Engineer: The target is a putative endonuclease containing a URI domain, from the Bacteroidota/Chlorobiota group: MKVPHTYITTNTYNKVIYTGVTSDIVKRVKQHKEKYYKGFSSRYNCDKLVFYREFPTMLEAIAFEKKLKAGNRKNKEKLINEMNPEWKDLSEGWYE

The starting nanobody, numbered sequentially along its chain, is: EVQLVESGGGLVQAGGSLRLSCVASGITSRYSYLAWYRQPPGNERDWVATIIRRNTKYADSVKGRFTVSRDNAKNTLYLQMNSLEPEDTATYYCWDATRGIWGQGTLVTVSS

This is the structural model for those sequences.
């Protein structure tokens, strides 16, 4: 899926939140999971996809990402809870 | 401009079946987060079912009776509703969560 997305990933305990933007969400989420799968210590221990939103242009996706990064955690939780109240990995089964 | 259009609603007797369709006007990826919600008369909108790729989930109240599926070639999301009960009476909405858009809804009335 090669369209712009703004997305949010988190760790297993839902404690650390990462916000990102990509032109290829399927490839980007795979990259997150590959970095963390071997138990290496890393600041990128966020491989659970809990939110993603498509935009018509990369410029719009970046603008949305900047808005999220400028806000607080509760702003991100509101978006996550609206789409994914159970905080499940929305990418489950993508790479099987 | 992407729009979602539901169809297949109507009047059905308890124990009957209906199949709802939701057609997207634009291309919908198999990785898109699609869902069905319903709004009973005078109540809030309730989650019914979700599909992302091949992974499906259902509300407890419909599990075993409703089946969500998709036809990516037709950009269509389906909801097969079996063993309908009067409590299933609602306006049913299709939701593309990845794009943040809702359909206009289709009314399902289940008579006793």
């Amino acid at each position: 899926m090669k369209v712009p997305h703004t997305y949010i990933t988190t760790n297993t305990y839902n404690k650390v939140i990462y916000t990102g933007v990509t032109s290829d969400i399927v490839k980007r989420v795979k990259q997150h999971k590959e970095k963390y799968y071997k138990g290496f210590s890393s600041r990128y221990n966020c491989d659970k996809l809990v939110f993603y939103r498509e935009f018509p242009t990369m410029l719009e996706a970046i603008a949305f990402e900047k808005k999220l990064k400028a806000g607080n955690r509760k702003n991100k939780e509101k978006l996550i809870n609206e789409m994914n109240p159970e905080w499940k990995d929305l990418s489950e089964g993508w790479y099987e | 401009e992407v729009q979602l259009v539901e169809s297949g609603g109507g009047l059905v007797q308890a124990g009957g079946s209906l199949r709802l369709s939701c057609v997207a006007s634009g291309i919908t990826s198999r990785y898109s987060y699609l869902a069905w919600y319903r709004q009973p008369p005078g109540n809030e909108r309730d989650w019914v079912a979700t599909i992302i790729r091949r992974n499906t989930k259902y509300a407890d109240s419909v599990k075993g009776r409703f089946t969500v599926s998709r036809d990516n070639a037709k950009n269509t999301l389906y909801l097969q509703m079996n063993s309908l009960e009067p409590e299933d009476t609602a306006t049913y909405y299709c939701w593309d969560a990845t794009r943040g858009i809702w359909g206009q809804g289709t009314l399902v009335t289940v008579s006793s």

Analyst: All structures and outcomes here come from computed models of the interface, not from measurements.

Engineer: The first trial swaps binder Thr98 to Ala, in CDR3. How does it fare?

Analyst: It ranks far worse than the start, which remains the incumbent. Thr98 rests against target Tyr52 and shares a backbone hydrogen bond with target Glu54. The variant has no reliable placement on the target, so the cause is unclear.

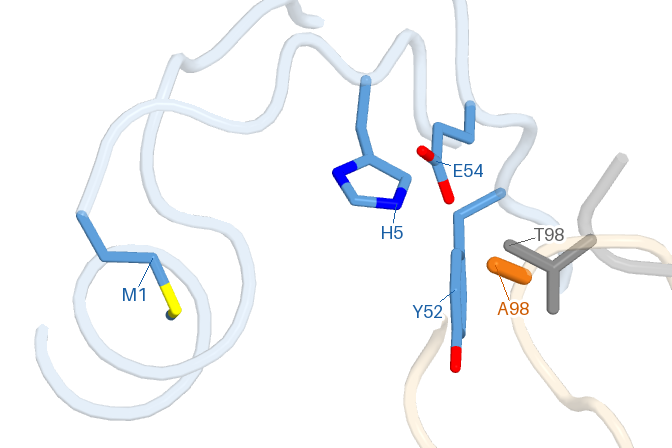
Thr98 to Ala, with the old side chain gray, the new one orange, and target Met1, His5, Tyr52 and Glu54 blue. Only one of the repeated predictions is pictured each time, with dashes for its possible hydrogen bonds; the text follows the consensus of the predictions, so the two can differ.

Engineer: What about binder Tyr33 to Leu, in CDR1?

Analyst: That scores far below the incumbent. Tyr33 lies against target Tyr52, Met83 and Leu90 and hydrogen-bonds to the Met83 backbone. Leucine gives no trustworthy pose, suggesting that hydrophobicity alone is insufficient here.

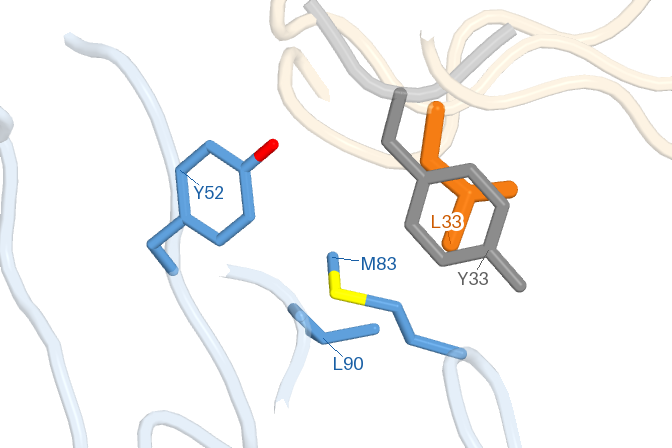
Tyr33 to Leu, with target Tyr52, Met83 and Leu90.

Engineer: And binder Tyr31 to Leu, in the same loop?

Analyst: It is predicted to be very damaging. Tyr31 contacts target Val26 and Trp94, and its backbone bonds to target Tyr52. The variant's placement is uncertain, perhaps because leucine lacks the ring's reach.

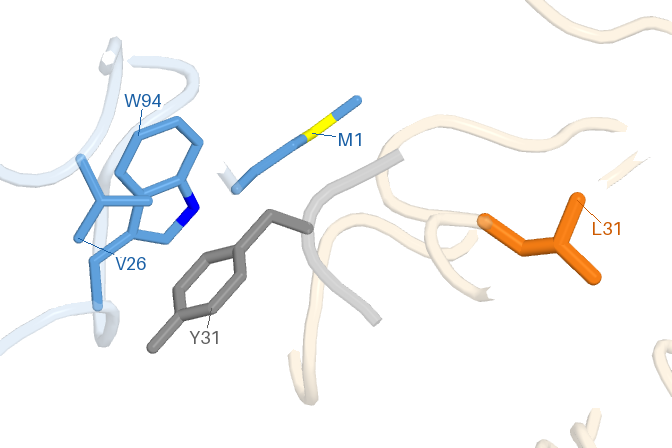
Tyr31 to Leu, overlaid on the earlier pose, with target Met1, Val26 and Trp94.

Engineer: How does binder Asn55 to Tyr do, in CDR2?

Analyst: It ranks far worse. Asn55 only grazes target Glu92, yet the bulkier tyrosine leaves no convincing complex. So faint a contact does not explain the drop.

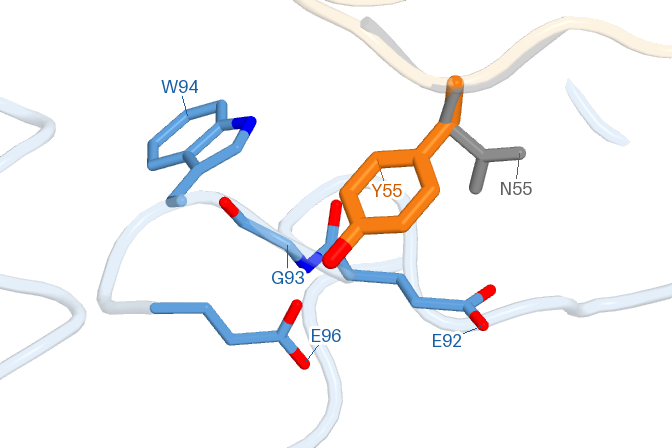
Asn55 to Tyr, overlaid on the earlier pose, with target Glu92, Gly93, Trp94 and Glu96.

Engineer: What happens with binder Ile52 to Leu, also in CDR2?

Analyst: The swap scores far below the incumbent. Ile52 nestles against target Leu90 and Trp94, while the variant cannot be placed with confidence. The two side chains are isomers, so the position of the branch may matter.

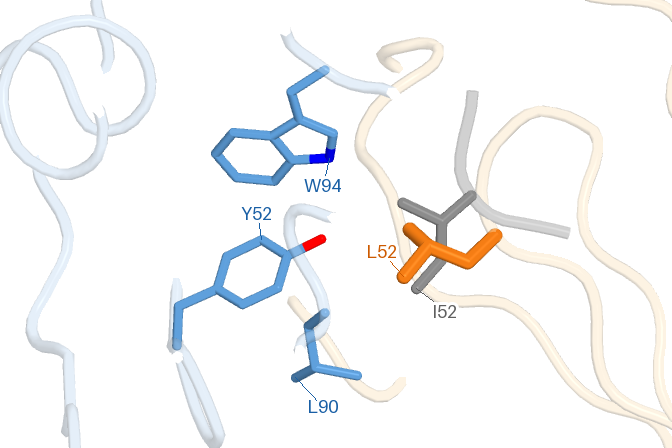
Ile52 to Leu, with target Tyr52, Leu90 and Trp94.

Engineer: And its neighbor, binder Arg53 to Pro?

Analyst: That ranks worse. Arginine leans on target Trp94, whereas proline only brushes it and target Glu92. Binder Ile52 also loses Trp94, though binder Trp95 gains contact with target Glu82. Proline is probably too compact to cover the target's tryptophan ring.

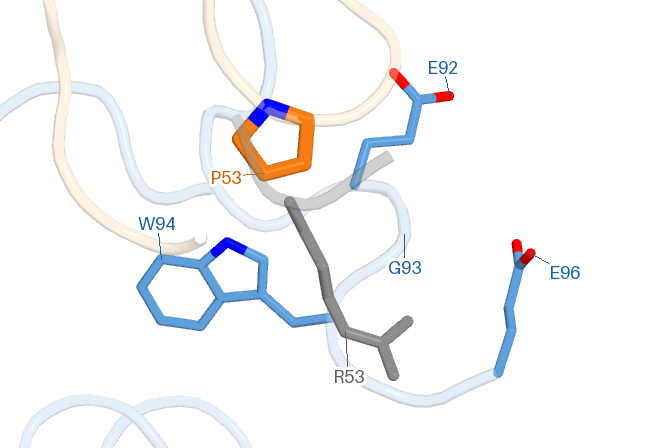
Binder Arg53 to Pro, with target Glu92, Gly93, Trp94 and Glu96.

Engineer: What does binder Tyr33 to Phe do?

Analyst: It is predicted to be severely damaging. Phenylalanine keeps the ring but lacks the hydroxyl that bonds to the target's Met83 backbone. That group may matter, although without a reliable pose its role is uncertain.

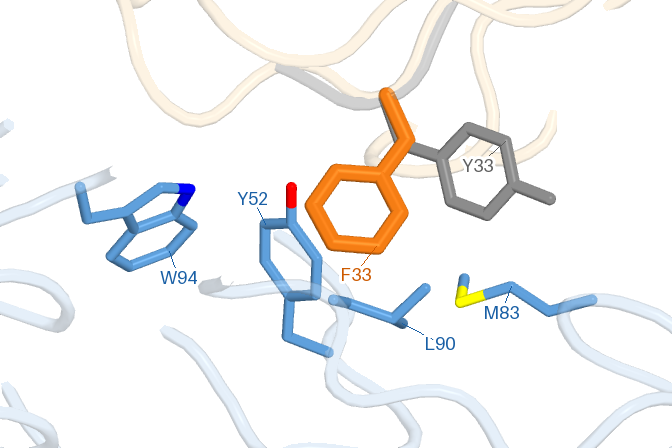
Tyr33 to Phe, overlaid on the earlier pose, with target Tyr52, Met83, Leu90 and Trp94.

Engineer: How about binder Ile52 to Trp?

Analyst: This trial ranks far worse, and no dependable arrangement emerges. Tryptophan may be too bulky for the space isoleucine fills beside target Leu90 and Trp94.

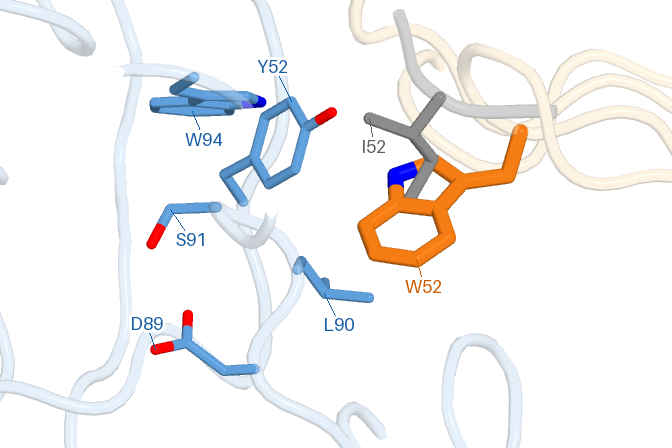
Ile52 to Trp, with target Tyr52, Asp89, Leu90, Ser91 and Trp94.

Engineer: And binder Ile52 to Thr?

Analyst: It also scores far below the incumbent, with its placement unresolved. Threonine branches like isoleucine but is smaller and polar, presumably a poor match for target Leu90 and Trp94.

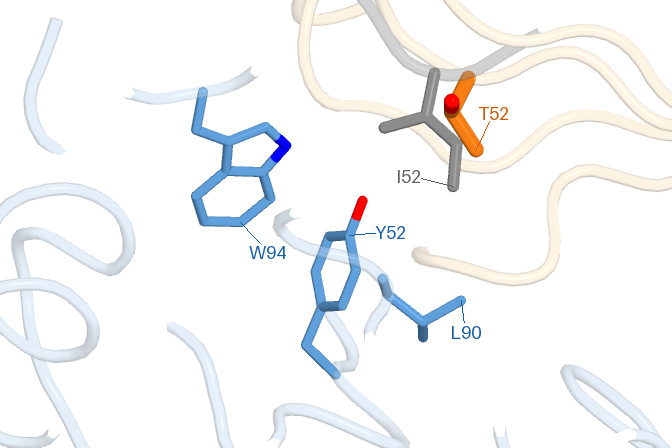
Ile52 to Thr, with target Tyr52, Leu90 and Trp94.

Engineer: What comes of binder Arg99 to Tyr, in CDR3?

Analyst: The prediction is that it does heavy damage. Arg99 forms a salt bridge with target Glu54, which neutral tyrosine cannot reproduce. That may be why the variant finds no convincing position.

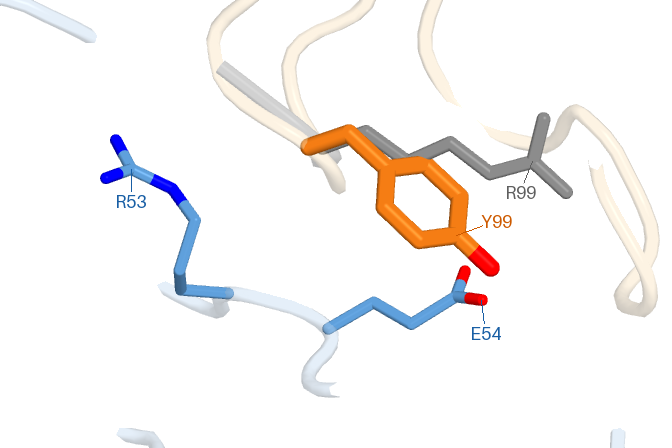
Arg99 to Tyr, overlaid on the earlier pose, with target Arg53 and Glu54.

Engineer: How does binder Thr98 to Gln compare?

Analyst: It ranks far worse and cannot be reliably placed. Together with the alanine result, this suggests that the starting pose favors threonine's shape beside target Tyr52 and Glu54.

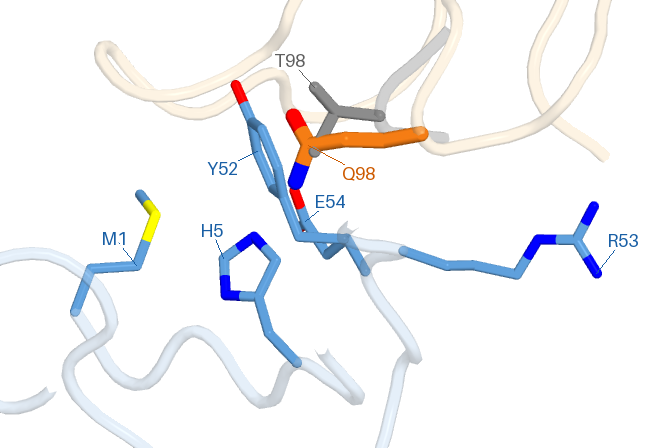
Thr98 to Gln, with target Met1, His5, Tyr52, Arg53 and Glu54.

Engineer: What about binder Arg53 to Phe?

Analyst: It scores above the start and becomes the incumbent. Phenylalanine keeps the contact with target Trp94 and adds target Gly93. Binder Asn55 gains a hydrogen bond to the target's Glu92 backbone, while binder Ile52 loses Trp94. A flat ring plausibly covers this patch better than arginine or proline.

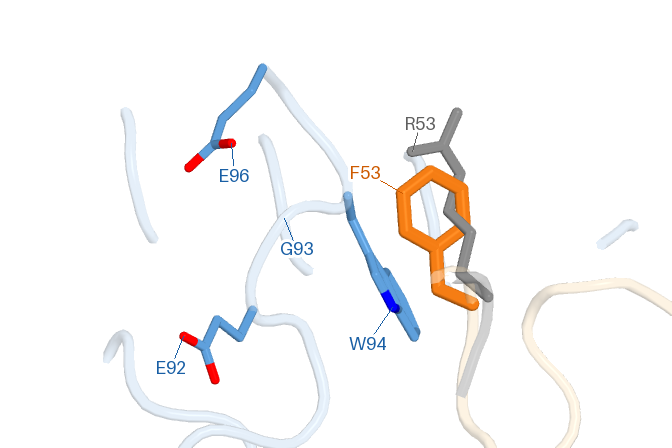
Binder Arg53 to Phe, with target Glu92, Gly93, Trp94 and Glu96.

Engineer: On that design, what does binder Ser29 to Val do, in CDR1?

Analyst: It ranks better and is carried forward with Phe53. Serine skims target Met1, and valine has no steady target contact, but the pose shifts. Binder Thr28 now meets target Val3 and hydrogen-bonds to target Glu54 through both backbone and side chain. Binder Tyr31 leaves target Trp94, binder Phe53 leaves target Gly93, and binder Ala97 loses a backbone bond to target Arg53. The benefit seems indirect, perhaps from a repositioned loop.

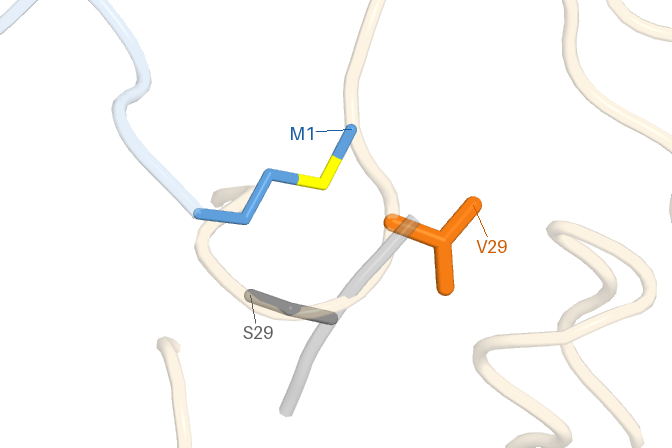
Ser29 to Val, with target Met1.

Engineer: How does binder Ile52 to Trp fare on this incumbent?

Analyst: It scores far below it. Here isoleucine touches target Tyr52, Leu90 and Trp94, with a backbone bond to Trp94. Tryptophan retains only Leu90, adding a bond to its backbone. Binder Arg54 gains a bond to the Trp94 backbone, but binder Tyr33 loses its bond to target Met83. Target Glu92 also loses its packing with binder Asn55 and its salt bridge with binder Lys57. The extra bulk appears to disturb the neighbors.

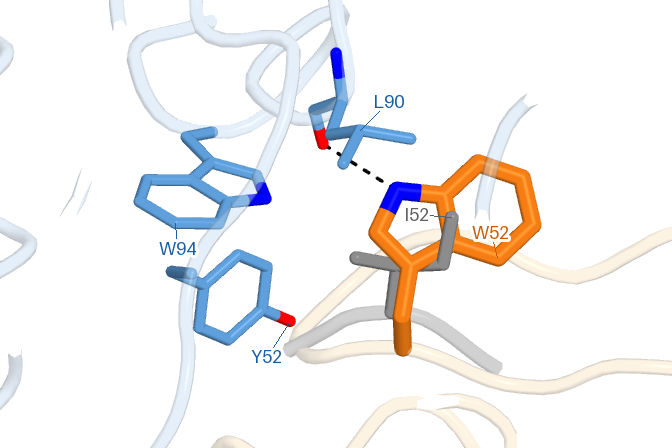
Ile52 to Trp, with target Tyr52, Leu90 and Trp94.

Engineer: And binder Tyr33 to Phe in this background?

Analyst: Again the swap is predicted to be very damaging. The ring stays on target Met83 and Leu90, but loses both the Met83 hydrogen bond and the contact with target Tyr52. The hydroxyl may help seat the ring.

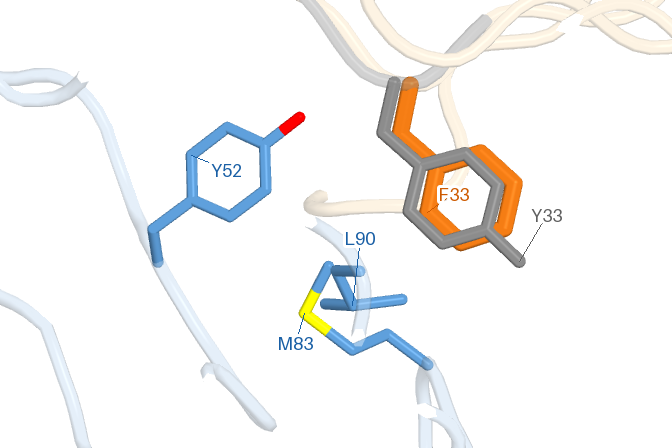
Tyr33 to Phe, with target Tyr52, Met83 and Leu90.

Engineer: What about binder Tyr33 to Ile?

Analyst: That ranks far worse, with no trustworthy pose. Like leucine, isoleucine probably cannot span target Tyr52, Met83 and Leu90 as tyrosine does.

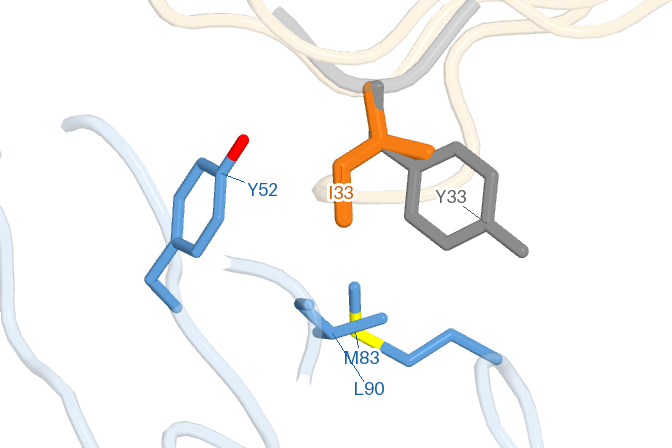
Tyr33 to Ile, with target Tyr52, Met83 and Leu90.

Engineer: How does binder Tyr31 to Glu do?

Analyst: It scores far below the incumbent. Tyr31 now sits on target Val3, Ile25 and Val26, and the variant has no clear placement. This hydrophobic patch is likely a poor home for a charge.

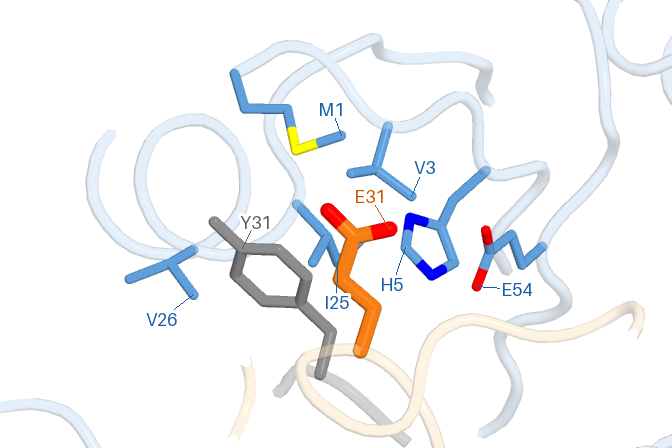
Tyr31 to Glu, overlaid on the earlier pose, with target residues including Val3, Ile25 and Val26.

Engineer: And binder Thr28 to Arg, in CDR1?

Analyst: Severe damage is predicted. Threonine fits against target Val3 while bonding to target Glu54, whereas arginine leaves the complex uncertain. Its charge could complement glutamate, but it may be too long for this spot.

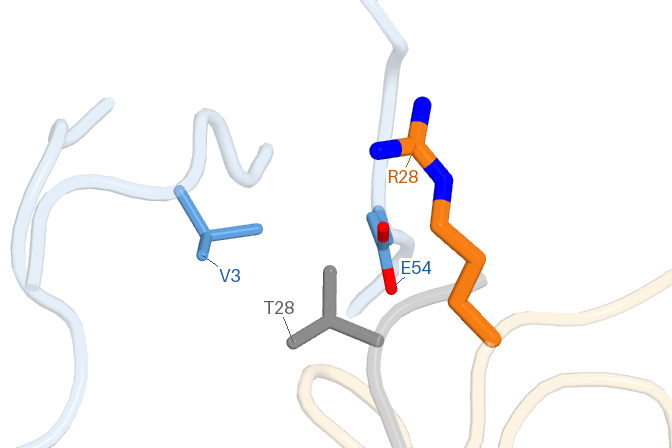
Thr28 to Arg, with target Val3 and Glu54.

Engineer: What does binder Thr98 to Ala do on this incumbent?

Analyst: It ranks better and is kept. Threonine here touches target Met83 and bonds through its backbone to target Arg53. Alanine preserves both contacts and also packs against that arginine, although binder Tyr33 loses its Met83 hydrogen bond. The same swap ranks far worse on the starting design, so the shifted pose probably changes what fits here.

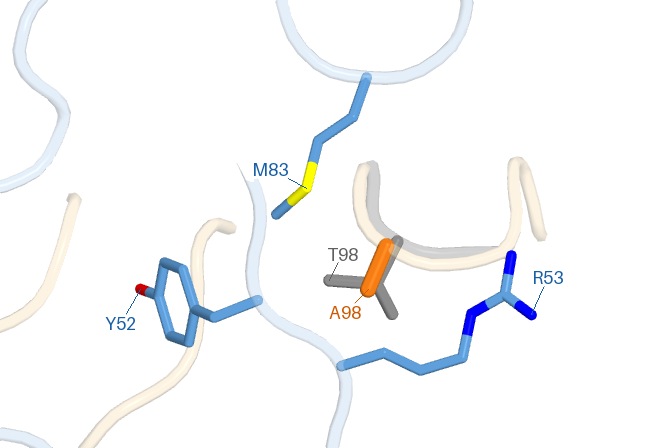
Thr98 to Ala, with target Tyr52, Arg53 and Met83.

Engineer: Which design is best overall?

Analyst: The binder combining Ser29 to Val, Arg53 to Phe and Thr98 to Ala ranks far better than the start and has a confidently predicted interface: EVQLVESGGGLVQAGGSLRLSCVASGITVRYSYLAWYRQPPGNERDWVATIIFRNTKYADSVKGRFTVSRDNAKNTLYLQMNSLEPEDTATYYCWDAARGIWGQGTLVTVSS

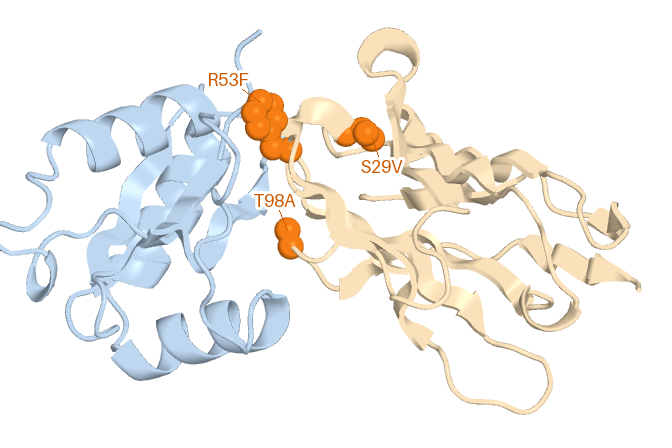
The whole final complex, with the target pale blue, the binder pale orange and the side chains that differ from the start as orange spheres.

Engineer: What does this target want from a binder?

Analyst: The predictions favor closely fitted aromatic and hydrophobic side chains. Binder Tyr31 covers target Val3, Ile25 and Val26, and binder Tyr33 covers target Tyr52, Met83 and Leu90. Tyrosine beats every alternative tried at 33, though its Met83 hydrogen bond is absent from the best design and so is unlikely to be the whole reason. Binder Ile52 fits against target Tyr52, Leu90 and Trp94, while the ring of binder Phe53 meets target Val26 and Trp94.

Around that core, they favor polar contacts, with binder Thr28 and Arg99 bonding to target Glu54 and binder Asn55 to target Glu92. Binder Val29 seems to help indirectly, and a small alanine at 98 is favored in the design carrying Val29 and Phe53, but not at the start.

On the binder, the predictions argue against replacing Tyr31 or Tyr33, reshaping Ile52, putting proline at 53 or tyrosine at 99, and adding bulky side chains at 28 or 55.